Q: The target is the DUF3077 domain-containing protein from Pseudomonas oleovorans.

Target sequence: MSAVAKLKTAPVSSPAPDFRAHAEDGAALMLRSGRALAAAVGLIARNDMHRECEDGEDFLSPGDISGLMDAIHLIADQLVQHGEELTELMQLASPTAKE

Starting minibinder: SELFRVKNRILEDIIIIGLLKPNKDFIILLLIVALIQIQQDYENGGISPEEAEEQKQDVIESASEVIEEIDELIEKAEEEVEELEEEKEKLEEQ

The predicted pose of the binder on its target:
Amino acid sequence: MSAVAKLKTAPVSSPAPDFRAHAEDGAALMLRSGRALAAAVGLIARNDMHRECEDGEDFLSPGDISGLMDAIHLIADQLVQHGEELTELMQLASPTAKE
Amino acid sequence: SELFRVKNRILEDIIIIGLLKPNKDFIILLLIVALIQIQQDYENGGISPEEAEEQKQDVIESASEVIEEIDELIEKAEEEVEELEEEKEKLEEQ
Repeated sequence: MSAVAKLKTAPVSSPAPDFRAHAEDGAALMLRSGRALAAAVGLIARNDMHRECEDGEDFLSPGDISGLMDAIHLIADQLVQHGEELTELMQLASPTAKE
Repeated sequence: SELFRVKNRILEDIIIIGLLKPNKDFIILLLIVALIQIQQDYENGGISPEEAEEQKQDVIESASEVIEEIDELIEKAEEEVEELEEEKEKLEEQ
């Protein structure tokens, strides 16, 4: 259950949020995502450099490129989901219009 | 090449820094929502003023510890970028 869902459903006097668990989950997502993106870009850059130096041949197959694009898409989906949780928290933290 | 590896490591750290900052914002927003809920519980008569103050202090302390840890990660990565940028400049002068 996401942090936002827990806050919306919590009883009025519920225990404090588990800030450490949420921070660890977020940090794991961010570190894995950053490393994976850098590796994918690095492979693409190496492939482009190899093509320029090796008679224009790619060392990455079409299947390799497809797999890299799939991985980037999956990472992007996870980052979008995290951004949606941030947006929900911003809405919960914002006061409603005064009555 | 060594220059290529240094450039790639800089890219990795810049991406990680850019992703860790929203993670800190997430914890800060979670804290703000928790404080609002405690205040509402107090205003609705569910807890005493003393209980509300204690609960607010507890969530602030918990969130602050985690925020400091995220800040340390960001600072460490920023320092590494500075070192790598200097190394990159030296390699480019060759």

A: Every structure and binding outcome here is a computed prediction; nothing is measured.

Q: The first trial mutates the binder with E12→G, L20→M and A63→V. Does that raise, lower or preserve predicted binding?

A: It lowers it. Positions 12 and 20 lie in the binder's first helix, 63 in its second. Neither version docks convincingly, so contacts cannot explain the drop. The starting sequence remains the working design.

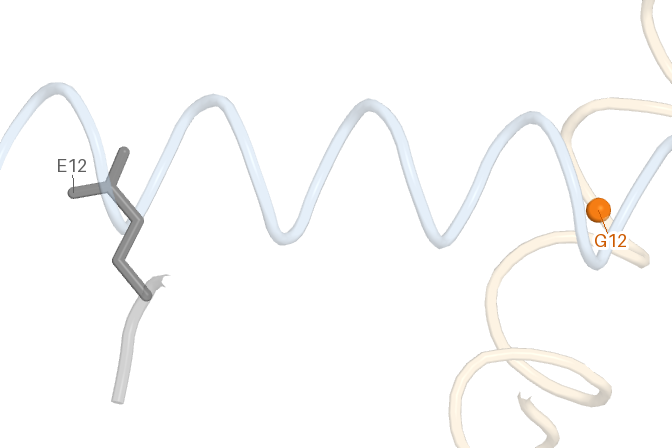
E12→G, with the old binder laid onto the new pose and no target residue near enough to draw; close-ups show old side chains gray, new ones orange and target residues blue. The close-ups each come from a single predicted structure, whose polar contacts are dashed; only those that persist from model to model count as bonds in the text.

Q: Say L30→F and D41→S go into the first helix. Gain, loss or no real change?

A: A predicted loss. One mutation adds aromatic bulk and the other removes a charge, but with no reliable placement on the target, the cause is unclear.

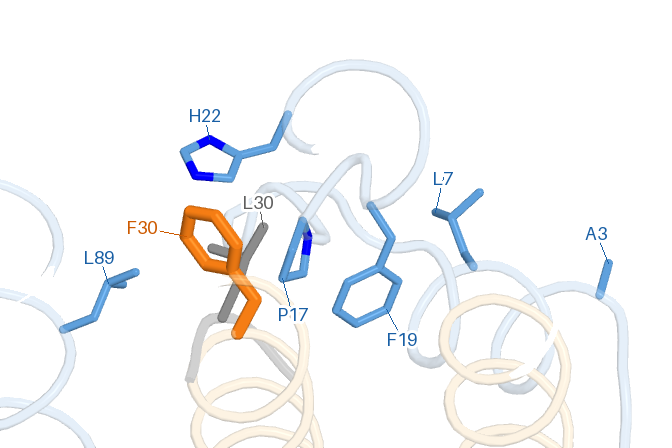
L30→F, with target residues including P17, F19, H22 and L89.

Q: N8→Y, E12→W and N23→L: good idea or bad idea for binding?

A: Bad idea; modelled binding drops. Three polar side chains on the first helix become larger and more hydrophobic, yet the binder still finds no definite seat.

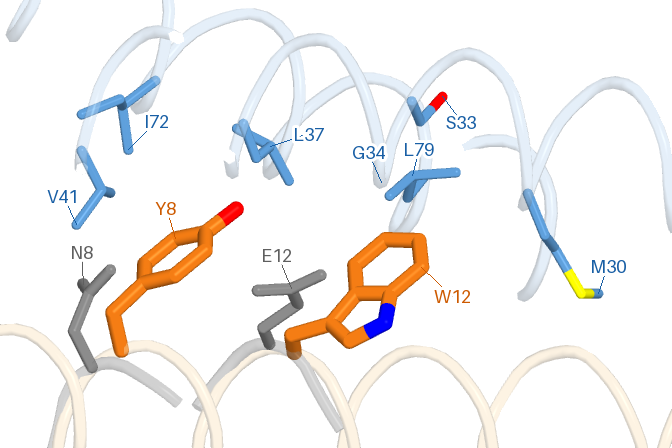
E12→W and N8→Y, with the old binder laid onto the new pose and target residues including M30, G34, L37 and V41.

Q: Are I16→V, V59→W and V66→S expected to increase affinity?

A: No, a decrease is expected. The first helix loses a methyl group, while the second gains a bulky ring and a hydroxyl. The binding arrangement stays too uncertain to say which matters.

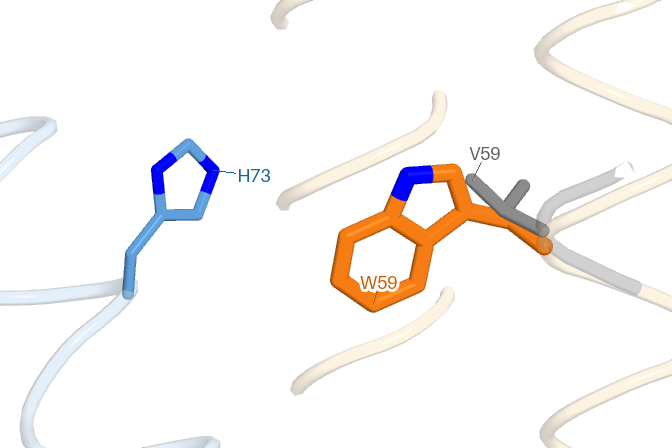
V59→W and target H73, with the old binder laid onto the new pose.

Q: Would a variant with I16→A and E69→G bind better or worse than the working design?

A: Worse, by prediction. Alanine offers less hydrophobic surface, and glycine tends to loosen a helix, though there are no dependable contacts to support either explanation.

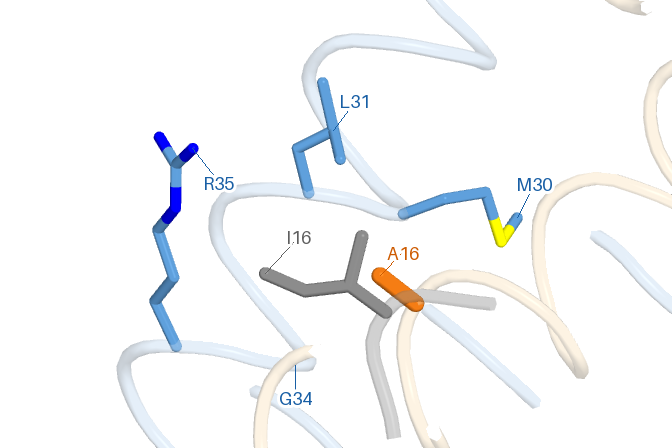
I16→A, with target M30, L31, G34 and R35.

Q: Do V33→A and E69→R raise, lower or preserve binding?

A: They lower it in the prediction. A side chain shrinks on the first helix and a charge reverses on the second. Docking remains unresolved, and so does the reason.

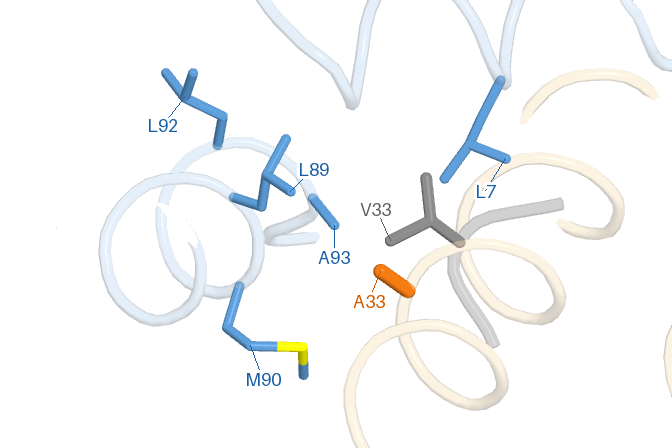
V33→A, with target residues including L89, M90, L92 and A93.

Q: Suppose the first helix takes E12→K, F26→W and I36→L. Gain, loss or no real change?

A: A computed loss. The trial flips a charge, enlarges a ring and rearranges a branched side chain, with no trustworthy interface before or after. The starting sequence is still the working design.

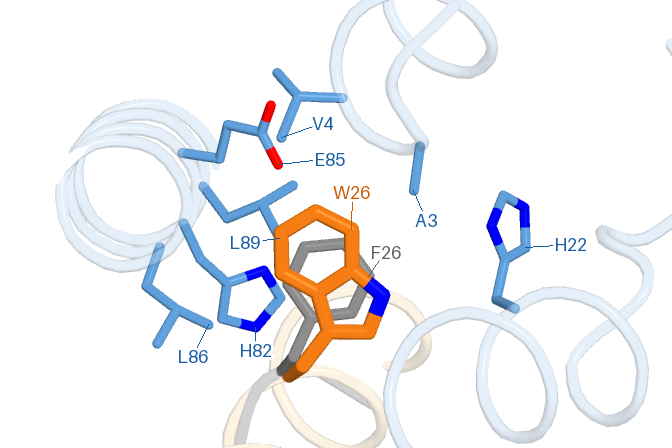
F26→W, with target residues including H22, E85, L86 and L89.

Q: Is pairing N23→V with E93→N a good idea or a bad one?

A: A good one; predicted affinity rises, and the binder now settles into a credible position. Its V23, on the first helix, nestles against target G26 and M30, while N93, ending the second helix, makes no lasting contact.

A compact nonpolar side chain plausibly suits the shallow surface over a glycine. Hydrophobicity is no guarantee, since the earlier trial containing N23→L fares worse, and neither of the present mutations is tested alone. Both enter the working design.

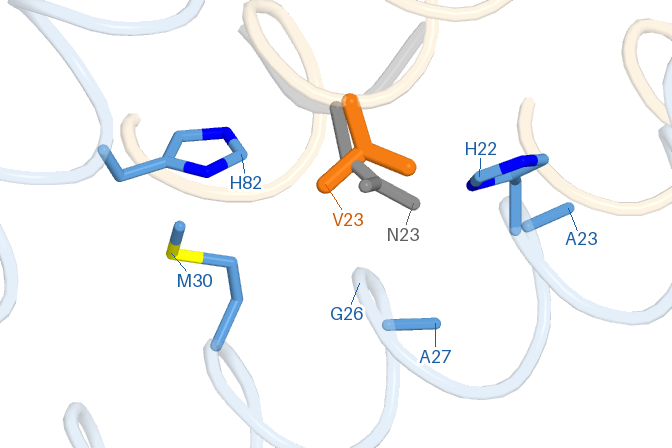
N23→V, with target residues including G26, A27 and M30.

Q: Should we expect R5→D and S62→Q to increase affinity?

A: No, essentially no change is expected. Binder R5, on the first helix, has no stable partner, whereas D5 forms a salt bridge with target R46. On the second helix, Q62 rests against target F19 as serine does, and binder L19 also reaches target S33. An exposed salt bridge may earn little because water competes for both charges. Neither mutation is kept from this trial.

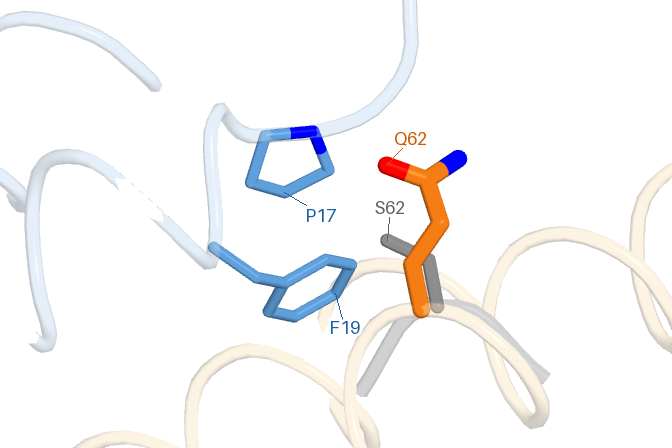
S62→Q, with target P17 and F19.

Q: Would L20→M with S62→I bind better or worse than the working design?

A: Worse, according to the prediction. Binder L20 lies against target A27, and S62 against target F19; after mutation, the placement becomes uncertain. Flexible methionine may fit less snugly, or branched isoleucine may crowd a spot that accepts serine and glutamine. Both trials containing L20→M lose ground, but neither isolates it.

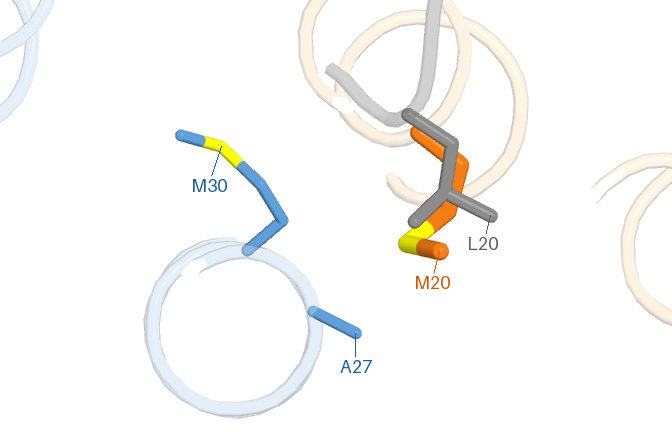
L20→M, with target A27 and M30.

Q: Do D25→M and E69→Y raise, lower or preserve binding?

A: They lower predicted binding sharply. Binder D25, on the first helix, only grazes target L86, but E69 forms a salt bridge with target R20. The variant has no reliable docking. Tyrosine cannot supply the negative charge, a plausible cause, although methionine may contribute.

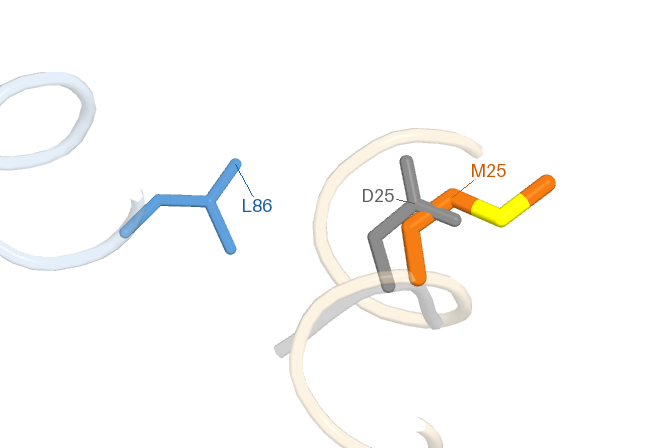
D25→M and target L86, with the variant laid onto the earlier design's pose.

Q: Say the binder gets L19→K and L29→R. Gain, loss or no real change?

A: A large predicted loss. On the first helix, L19 presses against target M30 and L79, and L29 against target L86, L89 and M90. The defined interface disappears in the variant, probably because burying charges in these oily patches is costly.

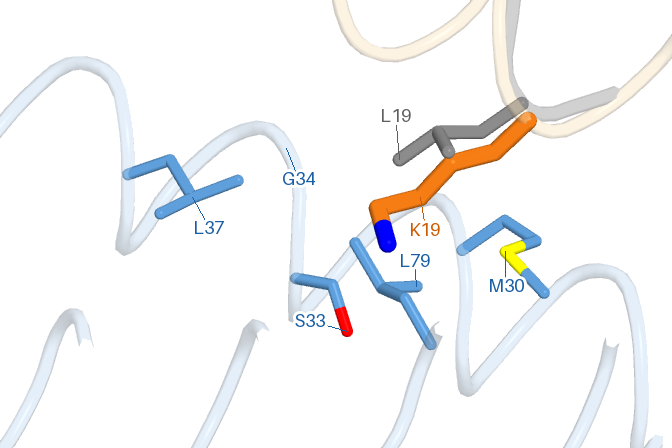
L19→K, with target residues including M30, S33 and L79, and the variant laid onto the earlier design's pose.

Q: I16→L, A63→R and I70→F: good idea or bad idea?

A: Bad idea; computed binding falls steeply, and docking becomes doubtful. In the working design, I16 meets target L31, while on the second helix A63 sits against target F19 and I70 just brushes target A23. Arginine may be too large and charged for alanine's place, but the three effects cannot be separated.

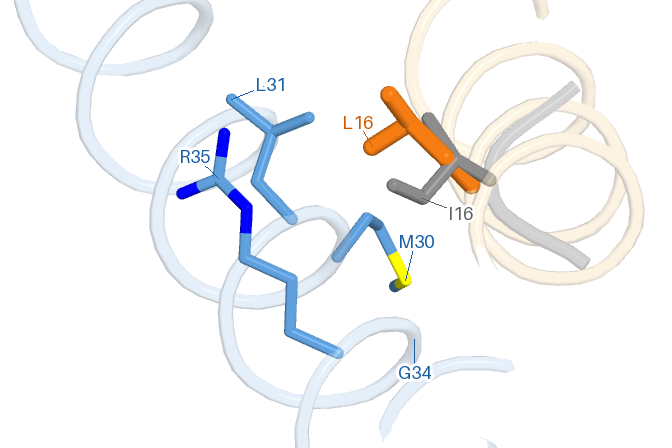
I16→L, with target M30, L31, G34 and R35, and the variant laid onto the earlier design's pose.

Q: Are I15→L, F26→Y and S62→Q expected to increase affinity?

A: Yes, an increase is expected. On the first helix, L15 keeps isoleucine's contacts with target L37 and A38, though not G34. Y26 retains phenylalanine's contacts with target H22, L86 and L89 and adds E85. Q62 stays against target F19, and binder L19 again picks up target S33.

Tyrosine may suit a site where leucines border polar residues. The earlier trial with S62→Q is neutral, which hints at the other two mutations without proving it. All three join the working design.

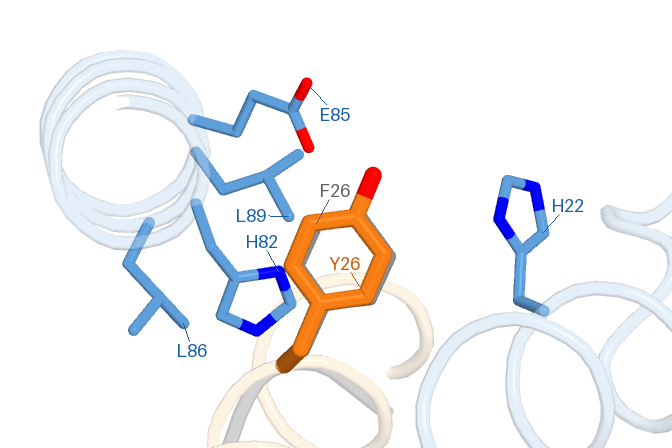
F26→Y, with target H22, H82, E85, L86 and L89.

Q: Would a variant with L19→N, D41→R and V66→M bind better or worse?

A: Far worse, as modelled, with no dependable placement left. Beforehand, binder L19 contacts target M30, S33 and L79, D41 skims target S13 and S14, and V66 fits against target F19, R20 and A23. As with lysine, a polar replacement for L19 probably suits its nonpolar neighbors poorly, though the other mutations could share the blame.

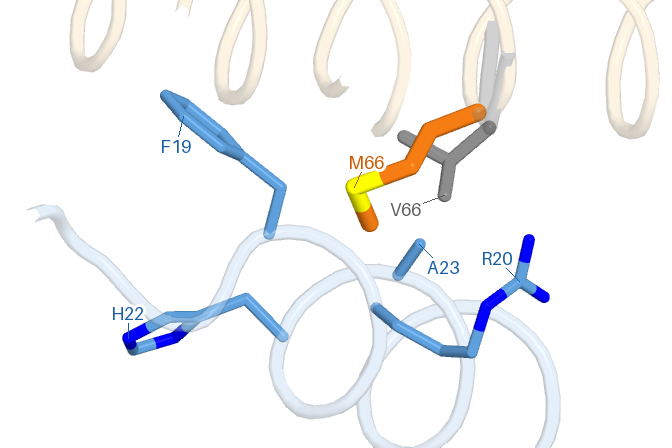
V66→M, with target F19, R20, H22 and A23, and the variant laid onto the earlier design's pose.

Q: Do L11→F and V59→A raise, lower or preserve binding?

A: They raise predicted binding. F11, on the first helix, covers target A38 and V41 as leucine does, and A59, on the second, keeps valine's contact with target F19. Meanwhile binder E12 loses its salt bridge with target R35.

The contacts alone do not explain the gain. The ring may cover its patch more fully, or alanine, which favors helices, may ease the fit. Both mutations are kept.

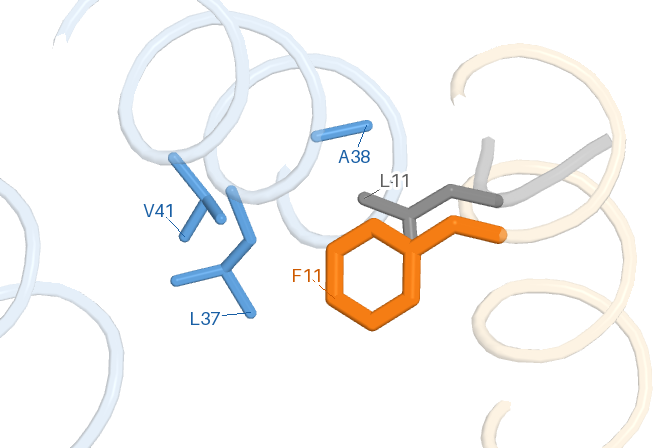
L11→F, with target L37, A38 and V41.

Q: Which design comes out best overall?

A: The one carrying L11→F, I15→L, N23→V, F26→Y, V59→A, S62→Q and E93→N. It is predicted to bind far better than the start, with a well-defined interface.

Final sequence: SELFRVKNRIFEDILIIGLLKPVKDYIILLLIVALIQIQQDYENGGISPEEAEEQKQDAIEQASEVIEEIDELIEKAEEEVEELEEEKEKLENQ

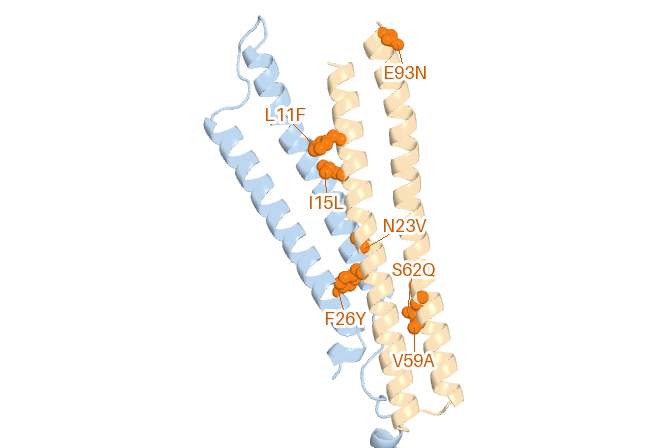
The whole final complex, with the target pale blue, the binder pale orange and side chains that differ from the start as orange spheres.

Q: What does this target want from a binder?

A: The predictions favor a long, mostly hydrophobic face on the first helix. Binder F4, F11, L15, I16, L19, L20 and compact V23 follow the target helix from M49 back to G26, with N8 hydrogen-bonding to the backbone of target A38. Binder Y26 offers a polar-tipped ring to target H22, E85, L86 and L89, and nonpolar L29, I32, V33 and I36 cover the target's L89 to A93 stretch.

Target F19 is surrounded by binder L30 and L31 and, from the second helix, small A59 and A63, Q62 and V66. Acidic binder residues E65 and E69 pair with target R20.

The predictions argue against charged or polar side chains at binder position 19, a charge at 29, extra bulk at 63 and giving up the acid at 69, and an added salt bridge at the edge brings no evident reward. Every trial combines mutations, so these preferences for individual positions remain inferences.